# Fitting a nanobody to an NlpE domain

A phenylalanine on a loop was the landmark of this site, with several side chains of the starting nanobody gathered around it. It belonged to our target, an NlpE C-terminal OB domain-containing protein from Spirosoma. All structures and binding effects here were inferred by computation, and none was measured.

The target: MKKALVFFLLIGLGACSESSQLAVQPDPLLGPVQEADGTLSDQAAVDGCGLLLSIKRNASTTDQYAVSDSSLALVKQYLVYSYAVAKLDATVRFQPTGRKKEVLCGFAGFKPFDEVLILSIKPR

The starting nanobody: QVQLQQSGGGLVQAGGSLRLSCAASGRTSSIVGTGWFRQAPGKEREFVGGIFLAIDTTTYADSVRGRFTISRDDAKATVYLQMNSLKPEDTAVYYCATLVRRPGSDYFDIIMIWGQGTQVTVSS

Predicted complex (target, then binder):
Amino acid sequence: MKKALVFFLLIGLGACSESSQLAVQPDPLLGPVQEADGTLSDQAAVDGCGLLLSIKRNASTTDQYAVSDSSLALVKQYLVYSYAVAKLDATVRFQPTGRKKEVLCGFAGFKPFDEVLILSIKPR
Amino acid sequence: QVQLQQSGGGLVQAGGSLRLSCAASGRTSSIVGTGWFRQAPGKEREFVGGIFLAIDTTTYADSVRGRFTISRDDAKATVYLQMNSLKPEDTAVYYCATLVRRPGSDYFDIIMIWGQGTQVTVSS
Repeated sequence: MKKALVFFLLIGLGACSESSQLAVQPDPLLGPVQEADGTLSDQAAVDGCGLLLSIKRNASTTDQYAVSDSSLALVKQYLVYSYAVAKLDATVRFQPTGRKKEVLCGFAGFKPFDEVLILSIKPR
Repeated sequence: QVQLQQSGGGLVQAGGSLRLSCAASGRTSSIVGTGWFRQAPGKEREFVGGIFLAIDTTTYADSVRGRFTISRDDAKATVYLQMNSLKPEDTAVYYCATLVRRPGSDYFDIIMIWGQGTQVTVSS
């Protein structure tokens, strides 16, 4: 079942970028690929939630997703922590996995979020 | 490897005061914040207030705002809950909880550690 695309995430010379390209191949067993502008953030240390992808769908609706374990290596390459928090605006390609993942939200404790597989991250 | 020891509870008349302590030992430099919770008989545990150490910011539940104050003594790795103007409805078991970074990990991996609880009883 599981389709964790083991990938070369090697960024050194531009000439090798396609074989070491950051983008993860879509998993045909998961939900449809989406691409959207959003924010990757980790704010558990300041009474917010840990690692989430937030997508503002309209003026009153923001969807929040947990990031799959297999996506953490990719996300770690882009997040920079300052004062124990991180926040990155990015265009993200992702797929819903159909599962929920618990994320720590400060003193509110662990909360379940719909999980996504991150395919690519393009900082804005 | 953080352990919490609570103290300071007991029986008090309405209108009185109590000070609860939450003393941490072990890897105390890994503590990100400390919160207070309470659970009355037959009710769910509820948040009372907390402090995030890096930003020195406190928050309080509406039911205790203005009556309860959180403070810290970093040399003793201790957080206090000063409870003033106590009411019978403040009767509960009070728990402290800390948000702690796991050893050798990035901020992705924060857990919550609970104290043993202390009874506060406010008589009318």

Residues were numbered sequentially along each chain, without an antibody numbering scheme. Each round made substitutions in the template, meaning the best design so far, and was judged against it.

## 1. Positions 32 and 99

The variant with threonine in place of Val32 and proline in place of Leu99 was predicted to bind far worse. Val32, in CDR1, had rested on the target's Ala45, and Leu99, in CDR3, on its Gly106 and Phe107. Afterwards, the nanobody could not be placed reliably. Proline may have distorted CDR3, or threonine's hydroxyl may have suited a nonpolar contact poorly.

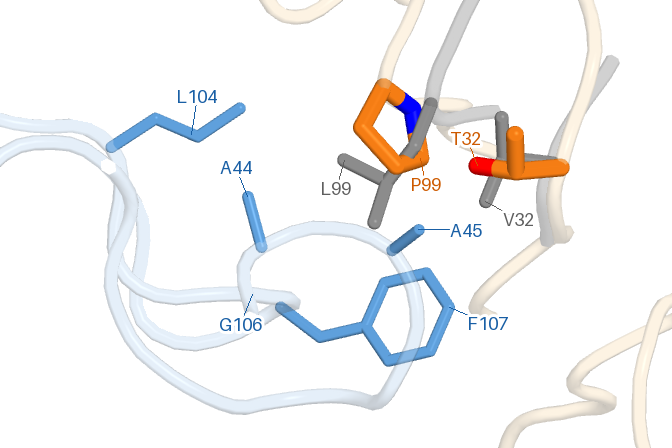
Threonine in place of Val32 and proline in place of Leu99, with old side chains gray, new ones orange, and target residues including Ala45, Gly106 and Phe107 blue. Throughout, dashed lines are the polar contacts of just the one model drawn; the discussion ignores those that don't recur across predictions.

## 2. Position 52

With leucine in place of Phe52, modelled binding was far weaker. This CDR2 ring had spanned the target's Ala45, Val46, Asp47 and Phe107, and without it no convincing complex emerged. Leucine was hydrophobic too, so bridging those loops presumably took a broad, flat face.

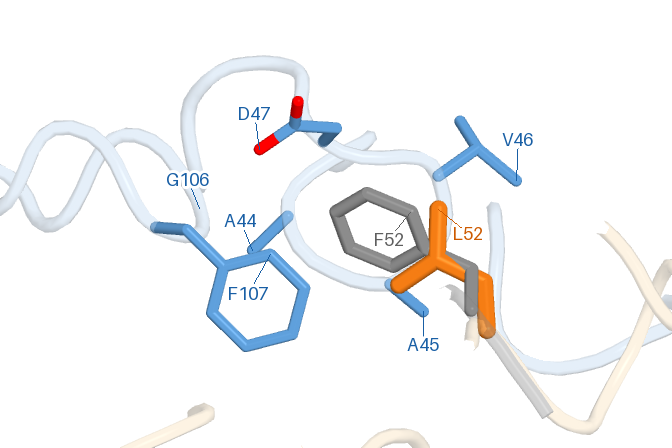
Leucine in place of Phe52, beside target Ala45, Val46, Asp47 and Phe107.

## 3. Positions 35 and 50

For glutamine in place of Gly35 and phenylalanine in place of Gly50, the computation gave much weaker binding. These glycines, in CDR1 and CDR2, had only grazed the target's Phe107, and the variant found no dependable fit. One or both new side chains probably filled space that the target's ring needed.

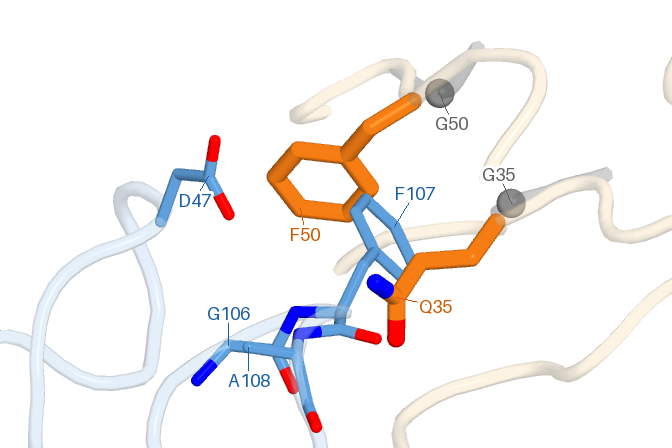
Glutamine in place of Gly35 and phenylalanine in place of Gly50, overlaid on the template's pose near target Asp47 and Phe107.

## 4. Position 33

Carrying methionine in place of Gly33, the nanobody had a far weaker predicted interaction than the template. This CDR1 glycine had also brushed the target's Phe107. With methionine the binding geometry became uncertain, suggesting that even a flexible side chain crowded the spot.

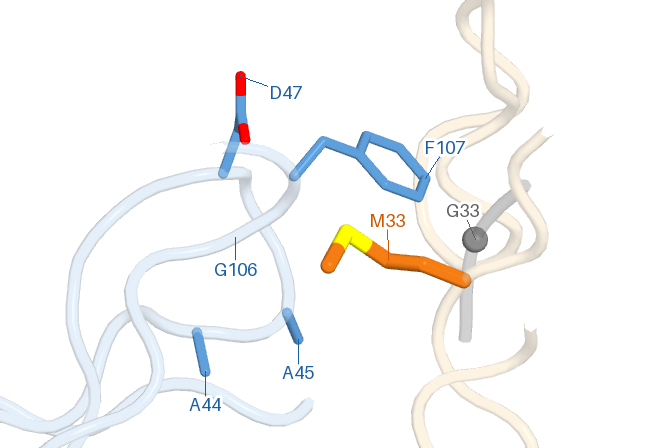
Methionine in place of Gly33, near target Ala45, Gly106 and Phe107.

## 5. Position 111

Valine in place of Ile111 was a predicted improvement, and this variant became the template. Neither residue kept a steady contact with the target, so local packing did not explain the gain. Elsewhere in CDR3, Arg101 gained a salt bridge to target Asp42, and Gly104 a backbone hydrogen bond to target Lys76, although Asp109 approached the like-charged target Asp69. Perhaps the smaller side chain let the loop settle differently.

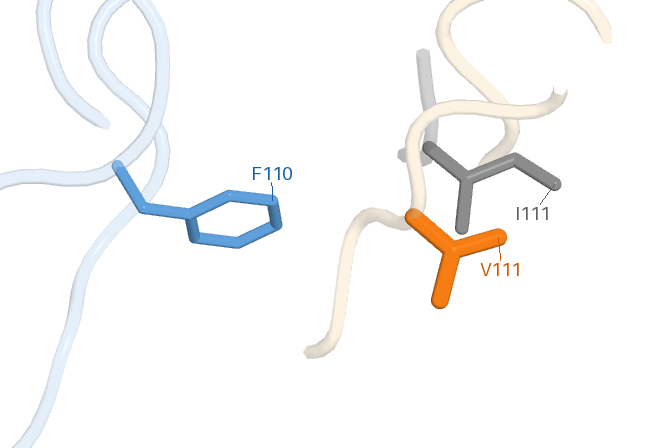
Valine in place of Ile111, with target Phe110.

## 6. Positions 101 and 110

The variant with valine in place of Arg101 and threonine in place of Ile110 was expected to bind worse. Valine could not keep the salt bridge to target Asp42, and threonine held target Ala44 but let go of Leu104. The hydrogen bond to target Lys76 also disappeared, while another formed to target Tyr81. Either substitution could have been responsible for the decline.

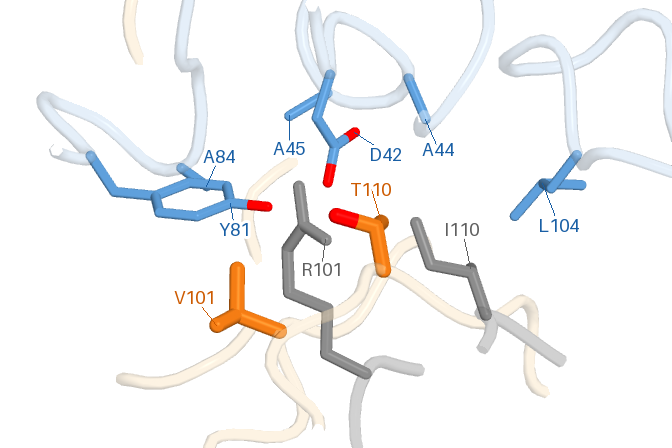
Valine in place of Arg101 and threonine in place of Ile110, near target Asp42, Ala44 and Leu104.

## 7. Position 52

With leucine in place of Phe52, now alongside Val111, predicted binding fell sharply. The ring's contacts with the target's Ala45 to Asp47 stretch and Phe107 again gave way to an unresolved interface. The improved CDR3 apparently could not compensate.

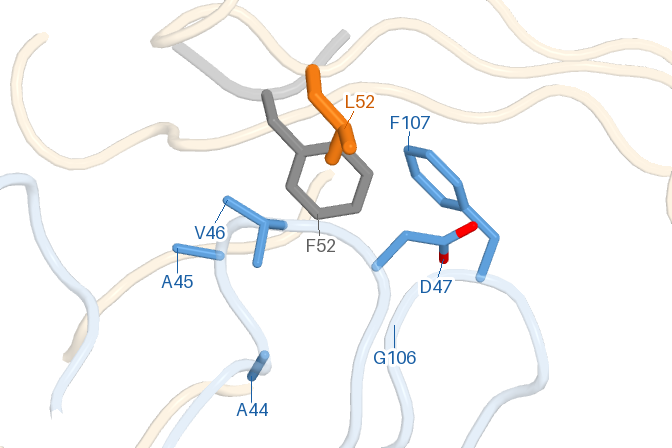
Leucine in place of Phe52, with target Ala45, Val46, Asp47 and Phe107.

## 8. Position 110

For aspartate in place of Ile110, computed binding was tighter, and the substitution was carried forward. Aspartate lost target Ala44 but still lay against Leu104. Meanwhile, the nanobody's Tyr107 gained a hydrogen bond to target Asp42 and took over target Leu51 and Leu72 from its neighbour Phe108, while the hydrogen bond to target Lys76 was lost. A charge was an unlikely partner for leucine, so the benefit may have come from this rearrangement.

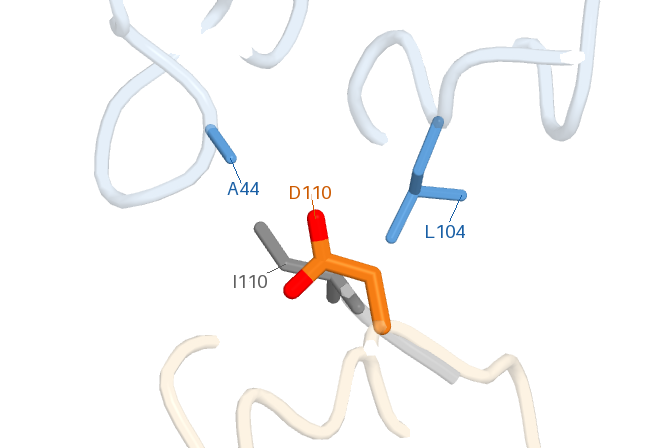
Aspartate in place of Ile110, beside target Ala44 and Leu104.

## 9. Position 33

Carrying leucine in place of Gly33, the nanobody formed a much weaker modelled interaction. Leucine pressed against target Phe107, which glycine had hardly reached. However, the nanobody's Leu99 lost target Gly106 and Phe107, and its Asp110 lost target Leu104. The added bulk seemed to buy a contact by displacing more useful ones.

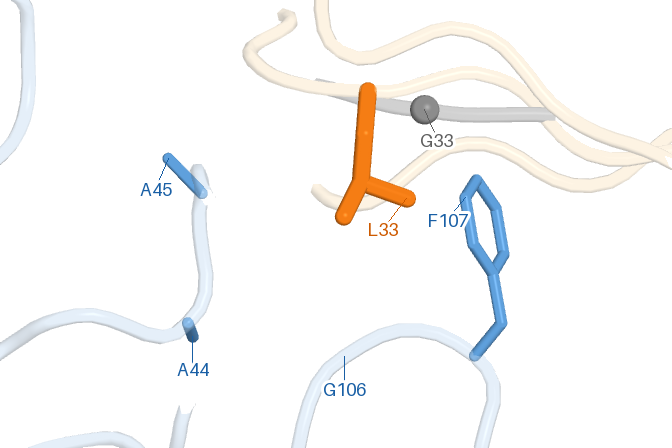
Leucine in place of Gly33, near target Gly106 and Phe107.

## 10. Position 110

Glycine in place of Asp110 was a large predicted setback. Packing against target Leu104 dwindled to a light touch. The nanobody's Arg101 and Tyr107 both released target Asp42, and Tyr107 also left target Leu51. Gains, including a salt bridge from the nanobody's Asp106 to target Lys76, did not make up the difference. Glycine may have left CDR3 too flexible.

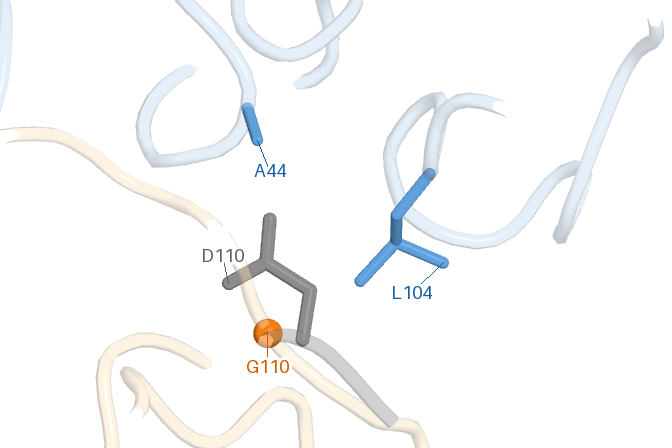
Glycine in place of Asp110, beside target Ala44 and Leu104.

## 11. Positions 33 and 51

The variant with lysine in place of Gly33 and threonine in place of Ile51 was predicted to bind far worse. Lysine hydrogen-bonded to the target backbone at Ala44, Val46 and Gly106, and leaned on Ala45 and Phe107. Position 51, in CDR2, stayed peripheral. Yet the nanobody's Leu99 and Asp110 lost the same contacts as in round 9, which pointed to crowding at 33 without ruling out a cost from threonine.

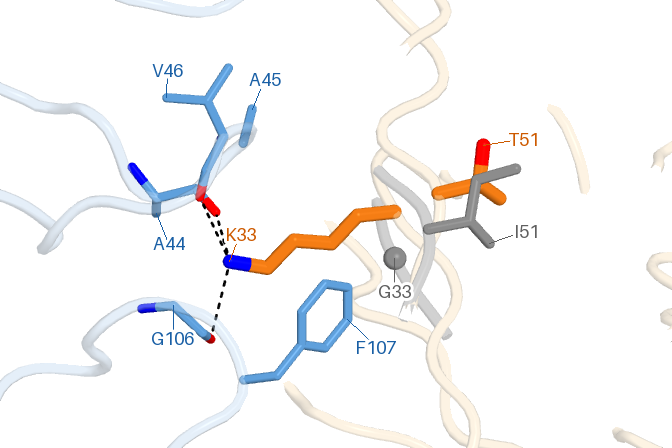
Lysine in place of Gly33 and threonine in place of Ile51, near target Ala44, Val46, Gly106 and Phe107.

## 12. Positions 32 and 105

With tyrosine in place of Val32 and proline in place of Ser105, expected binding improved, and both entered the template. Tyrosine covered target Ala44 as well as Ala45. Proline, like serine, made no lasting target contact, but its CDR3 neighbours gained contacts on a target helix: Asp106 with Leu72 and Ala73, and Tyr107 with Lys76. Broader coverage, a stiffer loop or both might have helped.

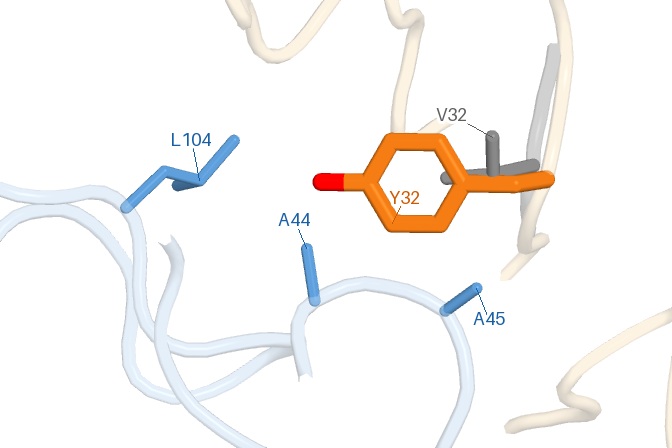
Tyrosine in place of Val32, with target Ala44, Ala45 and Leu104.

## 13. Position 112

For glutamate in place of Met112, the computation gave weaker binding. This CDR3 position traded target Phe107 for target Leu104, which the nanobody's Leu99 then no longer reached. A carboxylate was probably a poor replacement for methionine along this hydrophobic rim.

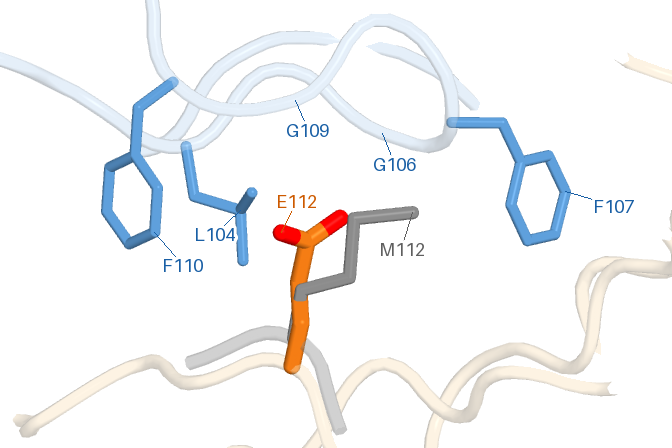
Glutamate in place of Met112, near target Leu104, Phe107 and Phe110.

## 14. Position 51

Carrying valine in place of Ile51, the nanobody roughly matched the template in predicted binding, and isoleucine stayed. Both residues merely skimmed target Phe107, so a small, conservative trim apparently mattered little.

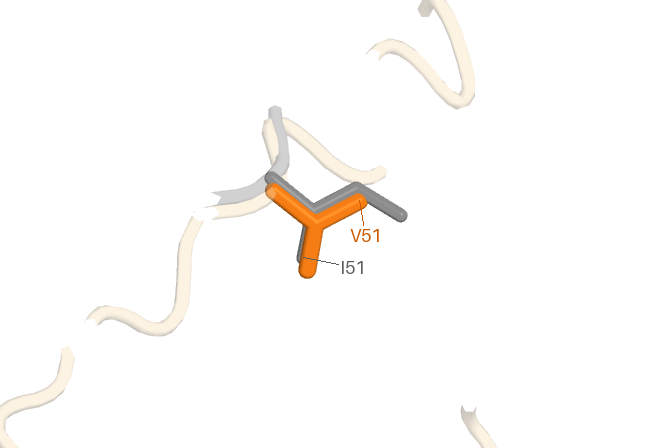
Valine in place of Ile51, with no target residue close enough to draw.

## 15. Positions 52 and 110

Asparagine in place of Phe52, together with lysine in place of Asp110, was a major computed setback. Phe52 had covered target Asp47, Gly106 and Phe107, and Asp110 had met target Leu104, but the variant had no trustworthy placement. Losing the ring fitted the earlier leucine results, though the effect of reversing the charge could not be separated.

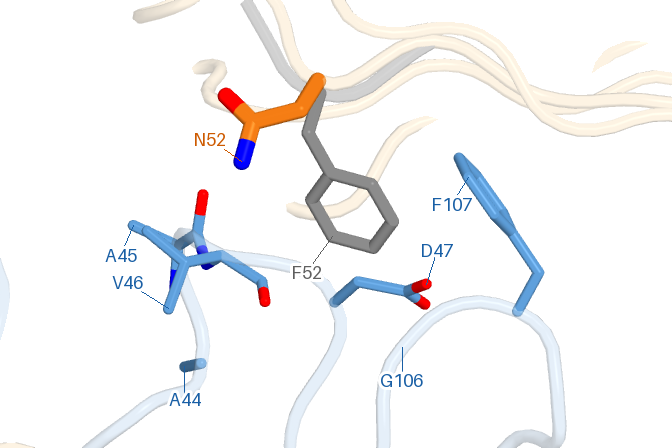
Asparagine in place of Phe52, overlaid on the template's pose near target Asp47, Gly106 and Phe107.

## What the target wanted

The best design came from round 12 and carried Tyr32, Pro105, Asp110 and Val111. It was predicted to bind far better than the start, with a confidently modelled interface.

Its sequence: QVQLQQSGGGLVQAGGSLRLSCAASGRTSSIYGTGWFRQAPGKEREFVGGIFLAIDTTTYADSVRGRFTISRDDAKATVYLQMNSLKPEDTAVYYCATLVRRPGPDYFDDVMIWGQGTQVTVSS

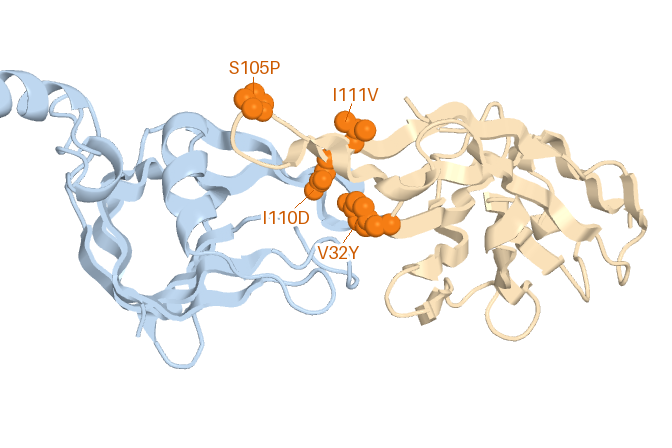
The final complex, with the target pale blue, the nanobody pale orange and the substituted side chains as orange spheres.

So what did the predictions favor? First came a hydrophobic cradle for target Phe107, built from the nanobody's framework Phe37 and Phe47, with Phe52, Leu99 and Met112. Glycine at 33, and probably at 35 or 50, appeared to leave room for the ring. Beside the cradle, Tyr32 and Ile55 covered the target's Ala44 to Val46 stretch.

Second came a well-seated CDR3, with Arg101 and Tyr107 engaging target Asp42, Asp106 and Tyr107 lying along the target helix, Phe108 meeting target Tyr81, and Asp110 touching target Leu104. Every predicted gain included a substitution in this loop. The predictions argued against bulk at 33, losing the aromatic ring at 52, glycine at 110 and glutamate at 112.